# Fitting a minibinder to a conserved barrel domain protein

How can a binder cover nonpolar side chains while satisfying the charges and exposed backbone beside them? That is the problem posed by a largely helical site on the conserved barrel domain protein of Sphingopyxis sp. EG6.

Target sequence: MASGEVRADVQSDGPSIEEIGDVFGLPRRGPARIVHALAQTGGEVIPDTELCALIGCSMPTLKVYTSEARTALHDLGIKGGINRERGRGYYMRRNAIPSLIQLCATARRGRGTYR

Starting minibinder, 94 residues: GWIRLNADELERFIRFMARKLGYGHLSEKIDNAVKIFRRGRDYVRSLEYDPDRRVLRIRVERNIRSPEARSLIRRLIAILRFLASAFGLRFRVE

Co-folded model of the target and the binder:
């Protein structure tokens, strides 16, 4: 590998659960884990039961976590970050995902690299 | 030194910085920050800006007991931290 300039950033990693929690003021990991999971699917619906299993929470707790996450995303201007598809589950609109990534990157610059 | 900012002054400051730096897309975040600041002002001891050091500082009440108030303050801090980052300001919470 000579002087290749295509040392691609691993931007596919996206923001971590911890970074999401810090940026959006989500002290509990559950809400941040939901945001992370929905963003990773690229806009696909995740069923309620699968989210509960993934997060390790009950259905009532899932409702609390999604409400908290939705509010936090909306505060920073991400509409369509946590949407309910009646009778199925939750999803993040595809056009909200780049906004989430950009917000976290901007916040990262302001906080330094050792946070 | 430090310039203390009330809600109206915060709004004018943020909108001025956004306009000066060409950040028209931040208007919703600015609106949200001001609304949350006004709702939570009883729990904010001070909001101050040091133009020489380019630091925005928020001092919050200690021992906030209301879960709703704690949530409101966390949301305010998150929005202000983001806006400060966008404007190239350091942000401090005390």
């Amino acid at each position: 590998m000579a002087s290749g300039e295509v040392r691609a950033d691993v931007q596919s990693d996206g923001p971590s659960i911890e970074e999401i929690g810090d940026v959006f003021g989500l002290p509990r990991r559950g809400p941040a884990r939901i945001v992370h999971a929905l963003a990773q699917t690229g806009g696909e619906v995740i069923p309620d039961t699968e989210l509960c299993a993934l997060i390790g929470c009950s259905m009532p707790t899932l409702k609390v976590y999604t409400s908290e996450a939705r509010t936090a995303l909306h505060d920073l201007g991400i509409k369509g970050g946590i949407n309910r598809e009646r009778g199925r589950g939750y999803y993040m609109r595809r056009n909200a995902i780049p906004s989430l990534i950009q917000l976290c990157a901007t916040a990262r610059r302001g906080r330094g690299t050792y946070r | 030194g430090w310039i203390r900012l009330n809600a109206d002054e915060l709004e004018r400051f943020i909108r001025f910085m956004a306009r000066k730096l060409g950040y028209g897309h931040l208007s919703e975040k600015i609106d949200n920050a001001v609304k949350i600041f006004r709702r939570g002002r009883d729990y904010v001891r001070s909001l101050e800006y040091d133009p020489d050091r380019r630091v925005l500082r928020i001092r919050v009440e200690r021992n906030i007991r209301s879960p709703e108030a704690r949530s409101l303050i966390r949301r305010l801090i998150a929005i202000l931290r983001f806006l400060a980052s966008a404007f190239g300001l350091r942000f401090r919470v005390e």

All structures and binding effects here are computed predictions, not measurements. Each mutant is made from and compared with the template, the best design so far. Substitutions are always in the binder, and target residues are marked as such.

## Helix 3 and the supporting fold

Q: On helix 3, A78 grazes target V23, F24 and G25, and A86 grazes target T106. What do A78L and A86I do together?

A: They bring a large predicted loss, with no reliably modelled complex. Isoleucine may crowd target T106, but neither substitution is isolated.

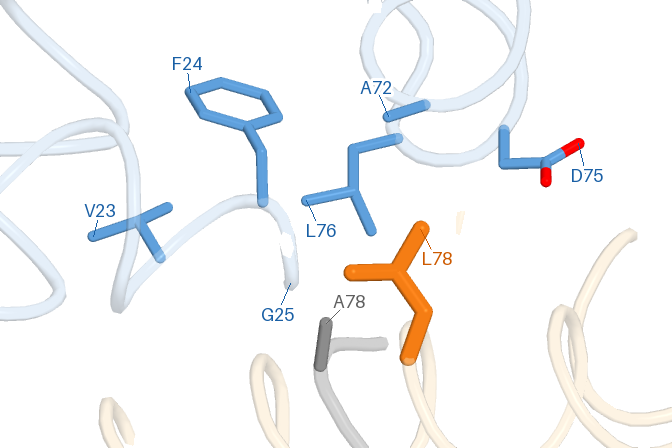
A78L near target F24 and L76, with the old side chain gray, the new one orange and target residues blue. Dashes in these pictures mark polar contacts in a single prediction; the discussion ignores those that don't recur across predictions.

Q: K29, on helix 2, touches target L76 and L103. On helix 3, R75 salt-bridges target D75, A78 grazes target F24, and F82 lies against target L76, L103 and T106. How does K29E with R75Y, A78G and F82Y fare?

A: It scores far below the template, and its placement is uncertain. Losing the salt bridge or loosening the helix with glycine could contribute.

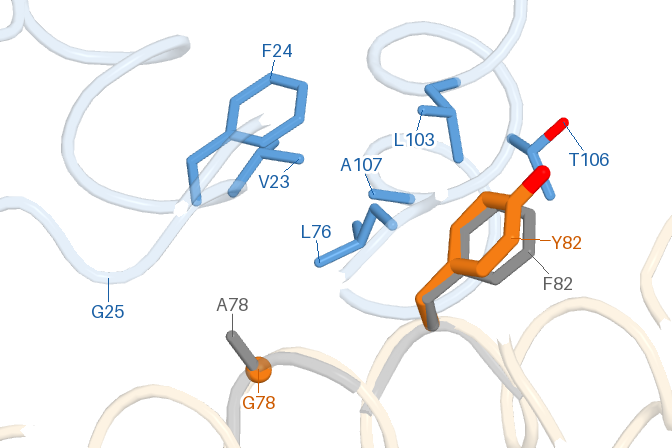
F82Y and A78G, laid onto the template's pose, near target F24, L76 and L103.

Q: Neither V55, on strand 2, nor I77, on helix 3, steadily touches the target. What follows from V55I with I77T?

A: The mutant comes out ahead in the prediction and becomes the template. Neither new residue makes a steady contact, so contacts do not explain the gain.

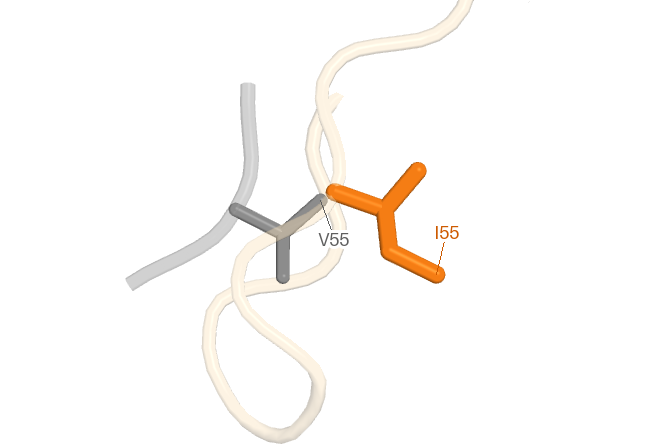
V55I, with no target residue close enough to draw.

Q: R74, on helix 3, rests against target P27. What does R74N do?

A: It is predicted to destabilize the complex. N74 only brushes target G25 and P27, although binder S85 gains hydrogen bonds to the backbone of target T106 and G110. Asparagine probably lacks the reach needed in this pose.

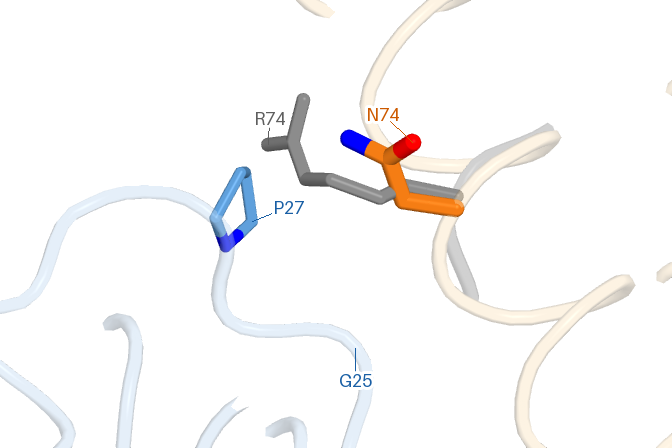
R74N near target G25 and P27.

## Around the target's D75 and T106 helices

Q: N32, on helix 2, hydrogen-bonds to the backbone of target H74 and D75. How does N32R compare?

A: It is far less likely to bind, by the model, which finds no convincing pose. Arginine is probably too long to reproduce the short amide's bonds.

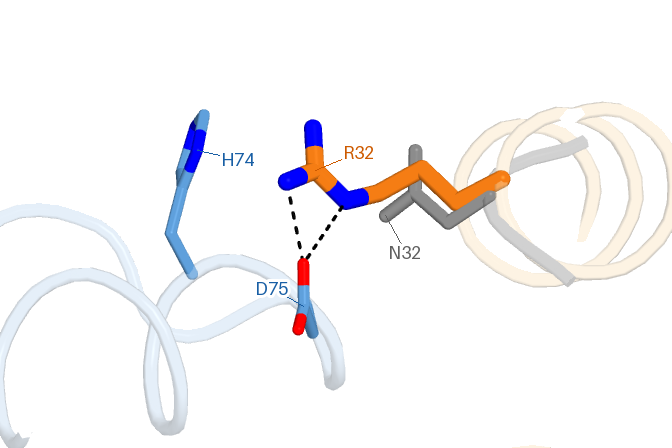
N32R near target H74 and D75.

Q: R74 touches target P27, while F82 covers target L76, L103 and T106. What happens with R74K and F82Y?

A: The predicted loss is large, leaving no dependable pose. Tyrosine's hydroxyl may be costly to bury against leucines, though the lysine could share responsibility.

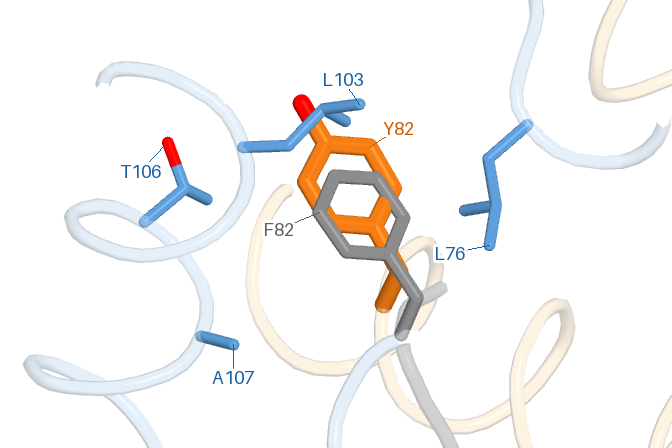
F82Y near target L76, L103 and T106.

Q: S85, on helix 3, lightly touches target T106, A107 and G110. What is the effect of S85E?

A: The mutant falls far behind in the prediction and cannot be placed reliably. A longer, charged side chain may not fit so near the target helix, despite the arginines nearby.

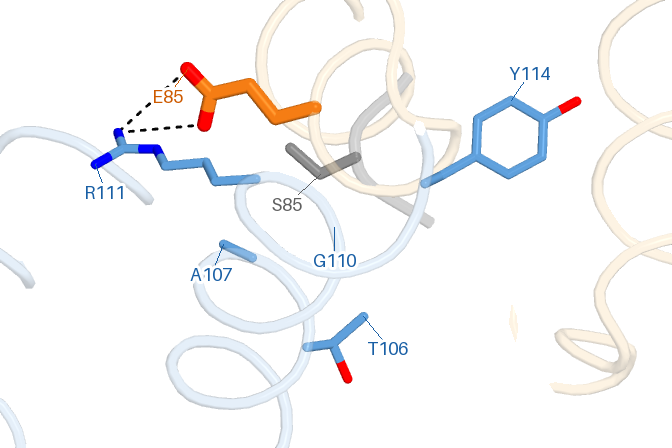
S85E near target A107, G110 and R111.

Q: K29 lies against target L76 and hydrogen-bonds to its backbone. What does K29A do?

A: It yields a large predicted gain and is carried forward. A29 still touches target L76, and the pose shifts: binder Y23 meets target T106, while binder H25 contacts target Q102 and hydrogen-bonds to T106. Binder R74, A78 and F82 lose their hold on target P27, F24 and T106, respectively. Removing a long, charged side chain beside leucine plausibly lets the binder settle better.

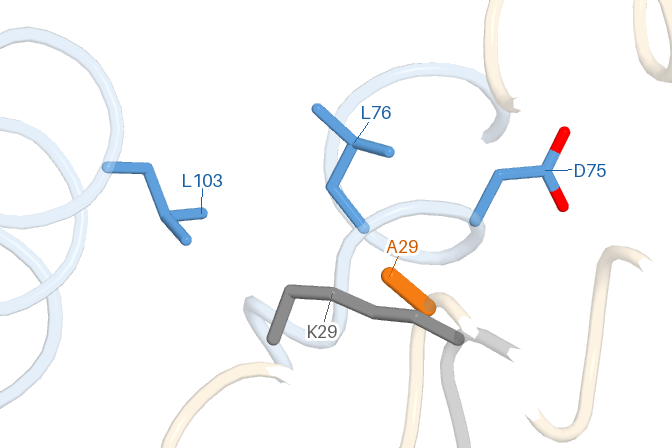
K29A near target D75, L76 and L103.

## Strand 1, helix 2 and their neighbours

Q: E48, on strand 1, has no lasting target contact. How does E48A fare?

A: It scores about level with the template, which stays. Alanine makes no steady contact either, suggesting that this charge matters little.

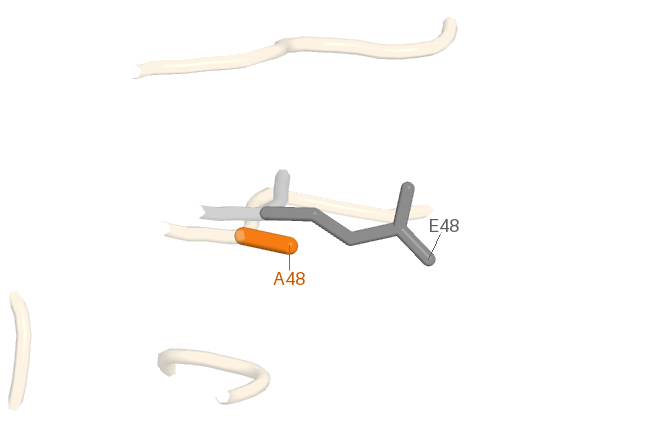
E48A, with no target residue close enough to draw.

Q: N32 still bonds to the backbone of target H74 and D75. What follows from N32D?

A: The mutant scores below the template. D32 has no steady contact, binder E28 lets go of target G77 and K79, and binder A29 leaves target L76. New contacts with target R109 and T71 do not compensate. Aspartate matches asparagine's size but cannot donate hydrogen bonds, and target D75 probably repels it.

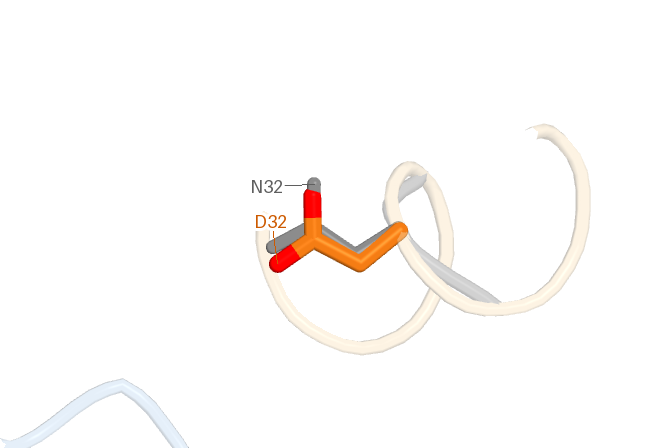
N32D, with the old binder laid onto the new pose and no target residue close enough to draw.

Q: Loop residue Y23 touches target T106. On helix 2, H25 hydrogen-bonds to that threonine and L26 grazes it, while R75, on helix 3, pairs with target D75. What do Y23Q, H25T, L26N and R75H do?

A: Together they are predicted to destabilize the complex greatly. The pose shifts, positions 23, 25 and 26 disengage, and binder N32 loses its hydrogen bonds. H75 bonds to the backbone of target D75, and binder R74 takes over the salt bridge. The smaller polar residues may cover the threonine poorly, though no substitution is isolated.

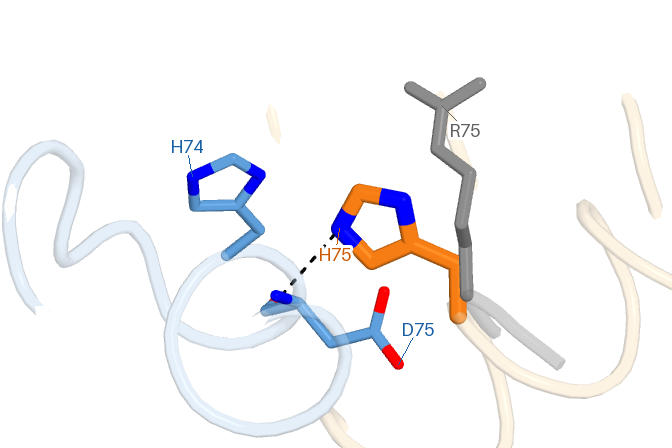
R75H near target H74 and D75, with the old binder laid onto the new pose.

Q: On helix 2, L26 brushes target L103 and T106, and E28 salt-bridges target K79. On helix 3, A86 skims target T106, A107 and G110, and F87 has no steady contact. How does L26Y with E28D, A86K and F87I compare?

A: It comes out far behind in the prediction, without a trustworthy pose. Added bulk at 26 or 86 may obstruct the target helix, among other possible causes.

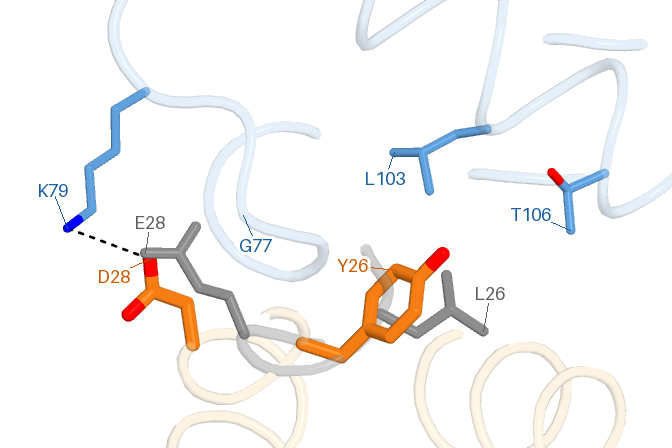
E28D and L26Y near target G77, K79, L103 and T106.

## Helix 3 between target F24 and D75

Q: A78 only grazes target F24 and G25. What does A78I change?

A: The prediction is essentially unchanged, and the template stays. I78 sits against both residues, so extra nonpolar contact alone seems to add little.

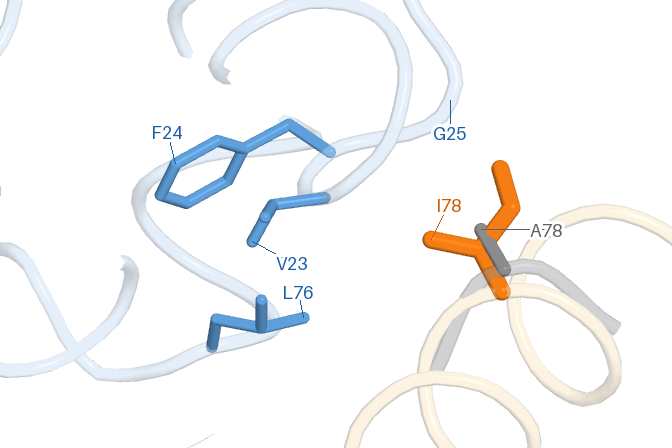
A78I near target F24, G25 and L76.

Q: Starting from that same lightly touching alanine, what about A78K?

A: It too scores about level and is not kept. K78 touches target G25 and hydrogen-bonds to its backbone. Binder S85 trades its packing with target A107 and its backbone bond with target R111 for a hydrogen bond to A107. These changes may cancel.

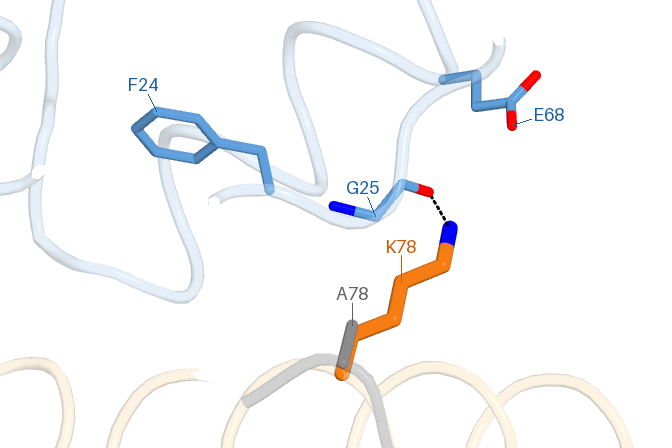
A78K near target F24, G25 and E68.

Q: Y23 contacts target T106, while R75 lies along target T71 and salt-bridges D75. What results from Y23W with R75Y?

A: By the model, binding becomes much less likely, and no pose is dependable. Tyrosine cannot replace the charge pairing, and tryptophan may be too bulky; either could be responsible.

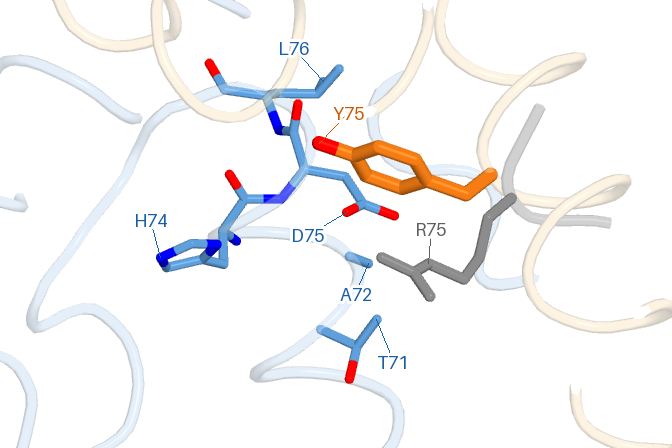
R75Y, laid onto the template's pose, near target T71 and D75.

Q: E28 meets target G77 and K79, A78 grazes target F24 and G25, S85 contacts target A107 and R111, and loop residue L89 has no steady partner. How does E28L with A78R, S85T and L89V fare?

A: It is predicted to stabilize the complex and becomes the template. R78 hydrogen-bonds to the backbone of target F24, lies against target F24, A72 and L76, and salt-bridges target D75. L28 keeps target G77 but gives up the K79 salt bridge. T85 rests against target A107 and R111 without the earlier backbone bond, V89 brushes target Y114, and binder I79 leaves target L76. Arginine's nonpolar stem and charged tip may suit this mixed patch, but the gain belongs to the group.

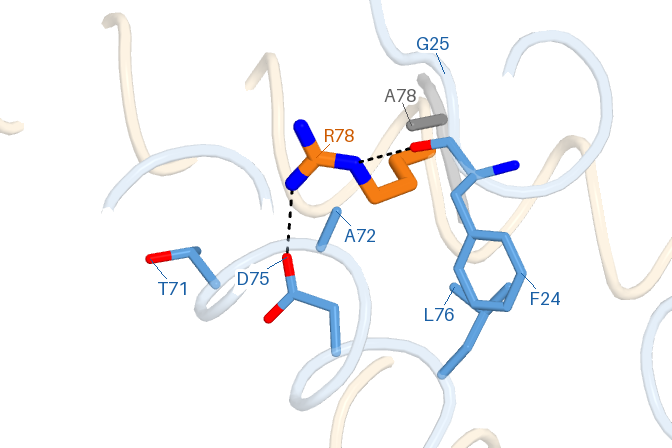
A78R near target F24, A72, D75 and L76.

## The whole interface

The best design carries E28L, K29A, V55I, I77T, A78R, S85T and L89V. It scores far above the start, with a confidently predicted interface.

Final sequence: GWIRLNADELERFIRFMARKLGYGHLSLAIDNAVKIFRRGRDYVRSLEYDPDRRILRIRVERNIRSPEARSLIRRLTRILRFLATAFGVRFRVE

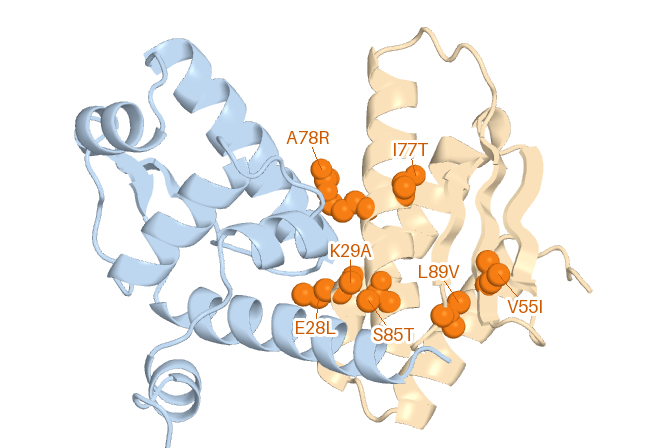
The final complex, with the target pale blue, the binder pale orange and side chains that differ from the start as orange spheres.

Around target D75, the predictions favor a short hydrogen-bond donor at binder position 32 and arginine at 75, although R75 is only ever replaced alongside other residues. Against target L76, they favor a small side chain at 29, the clearest single gain, and retain a nonpolar ring at 82. Binder Y23 and H25 cover target T106, while serine or threonine fits at 85. Position 78 accepts several side chains, with arginine making the most varied contacts as part of a favorable combination.

The predictions argue against arginine or aspartate at 32, glutamate at 85, lysine at 29 and, in the earlier pose, asparagine at 74. Tyrosine at 75 or 82 and bulk at 86 also look risky, though that evidence comes only from combined substitutions.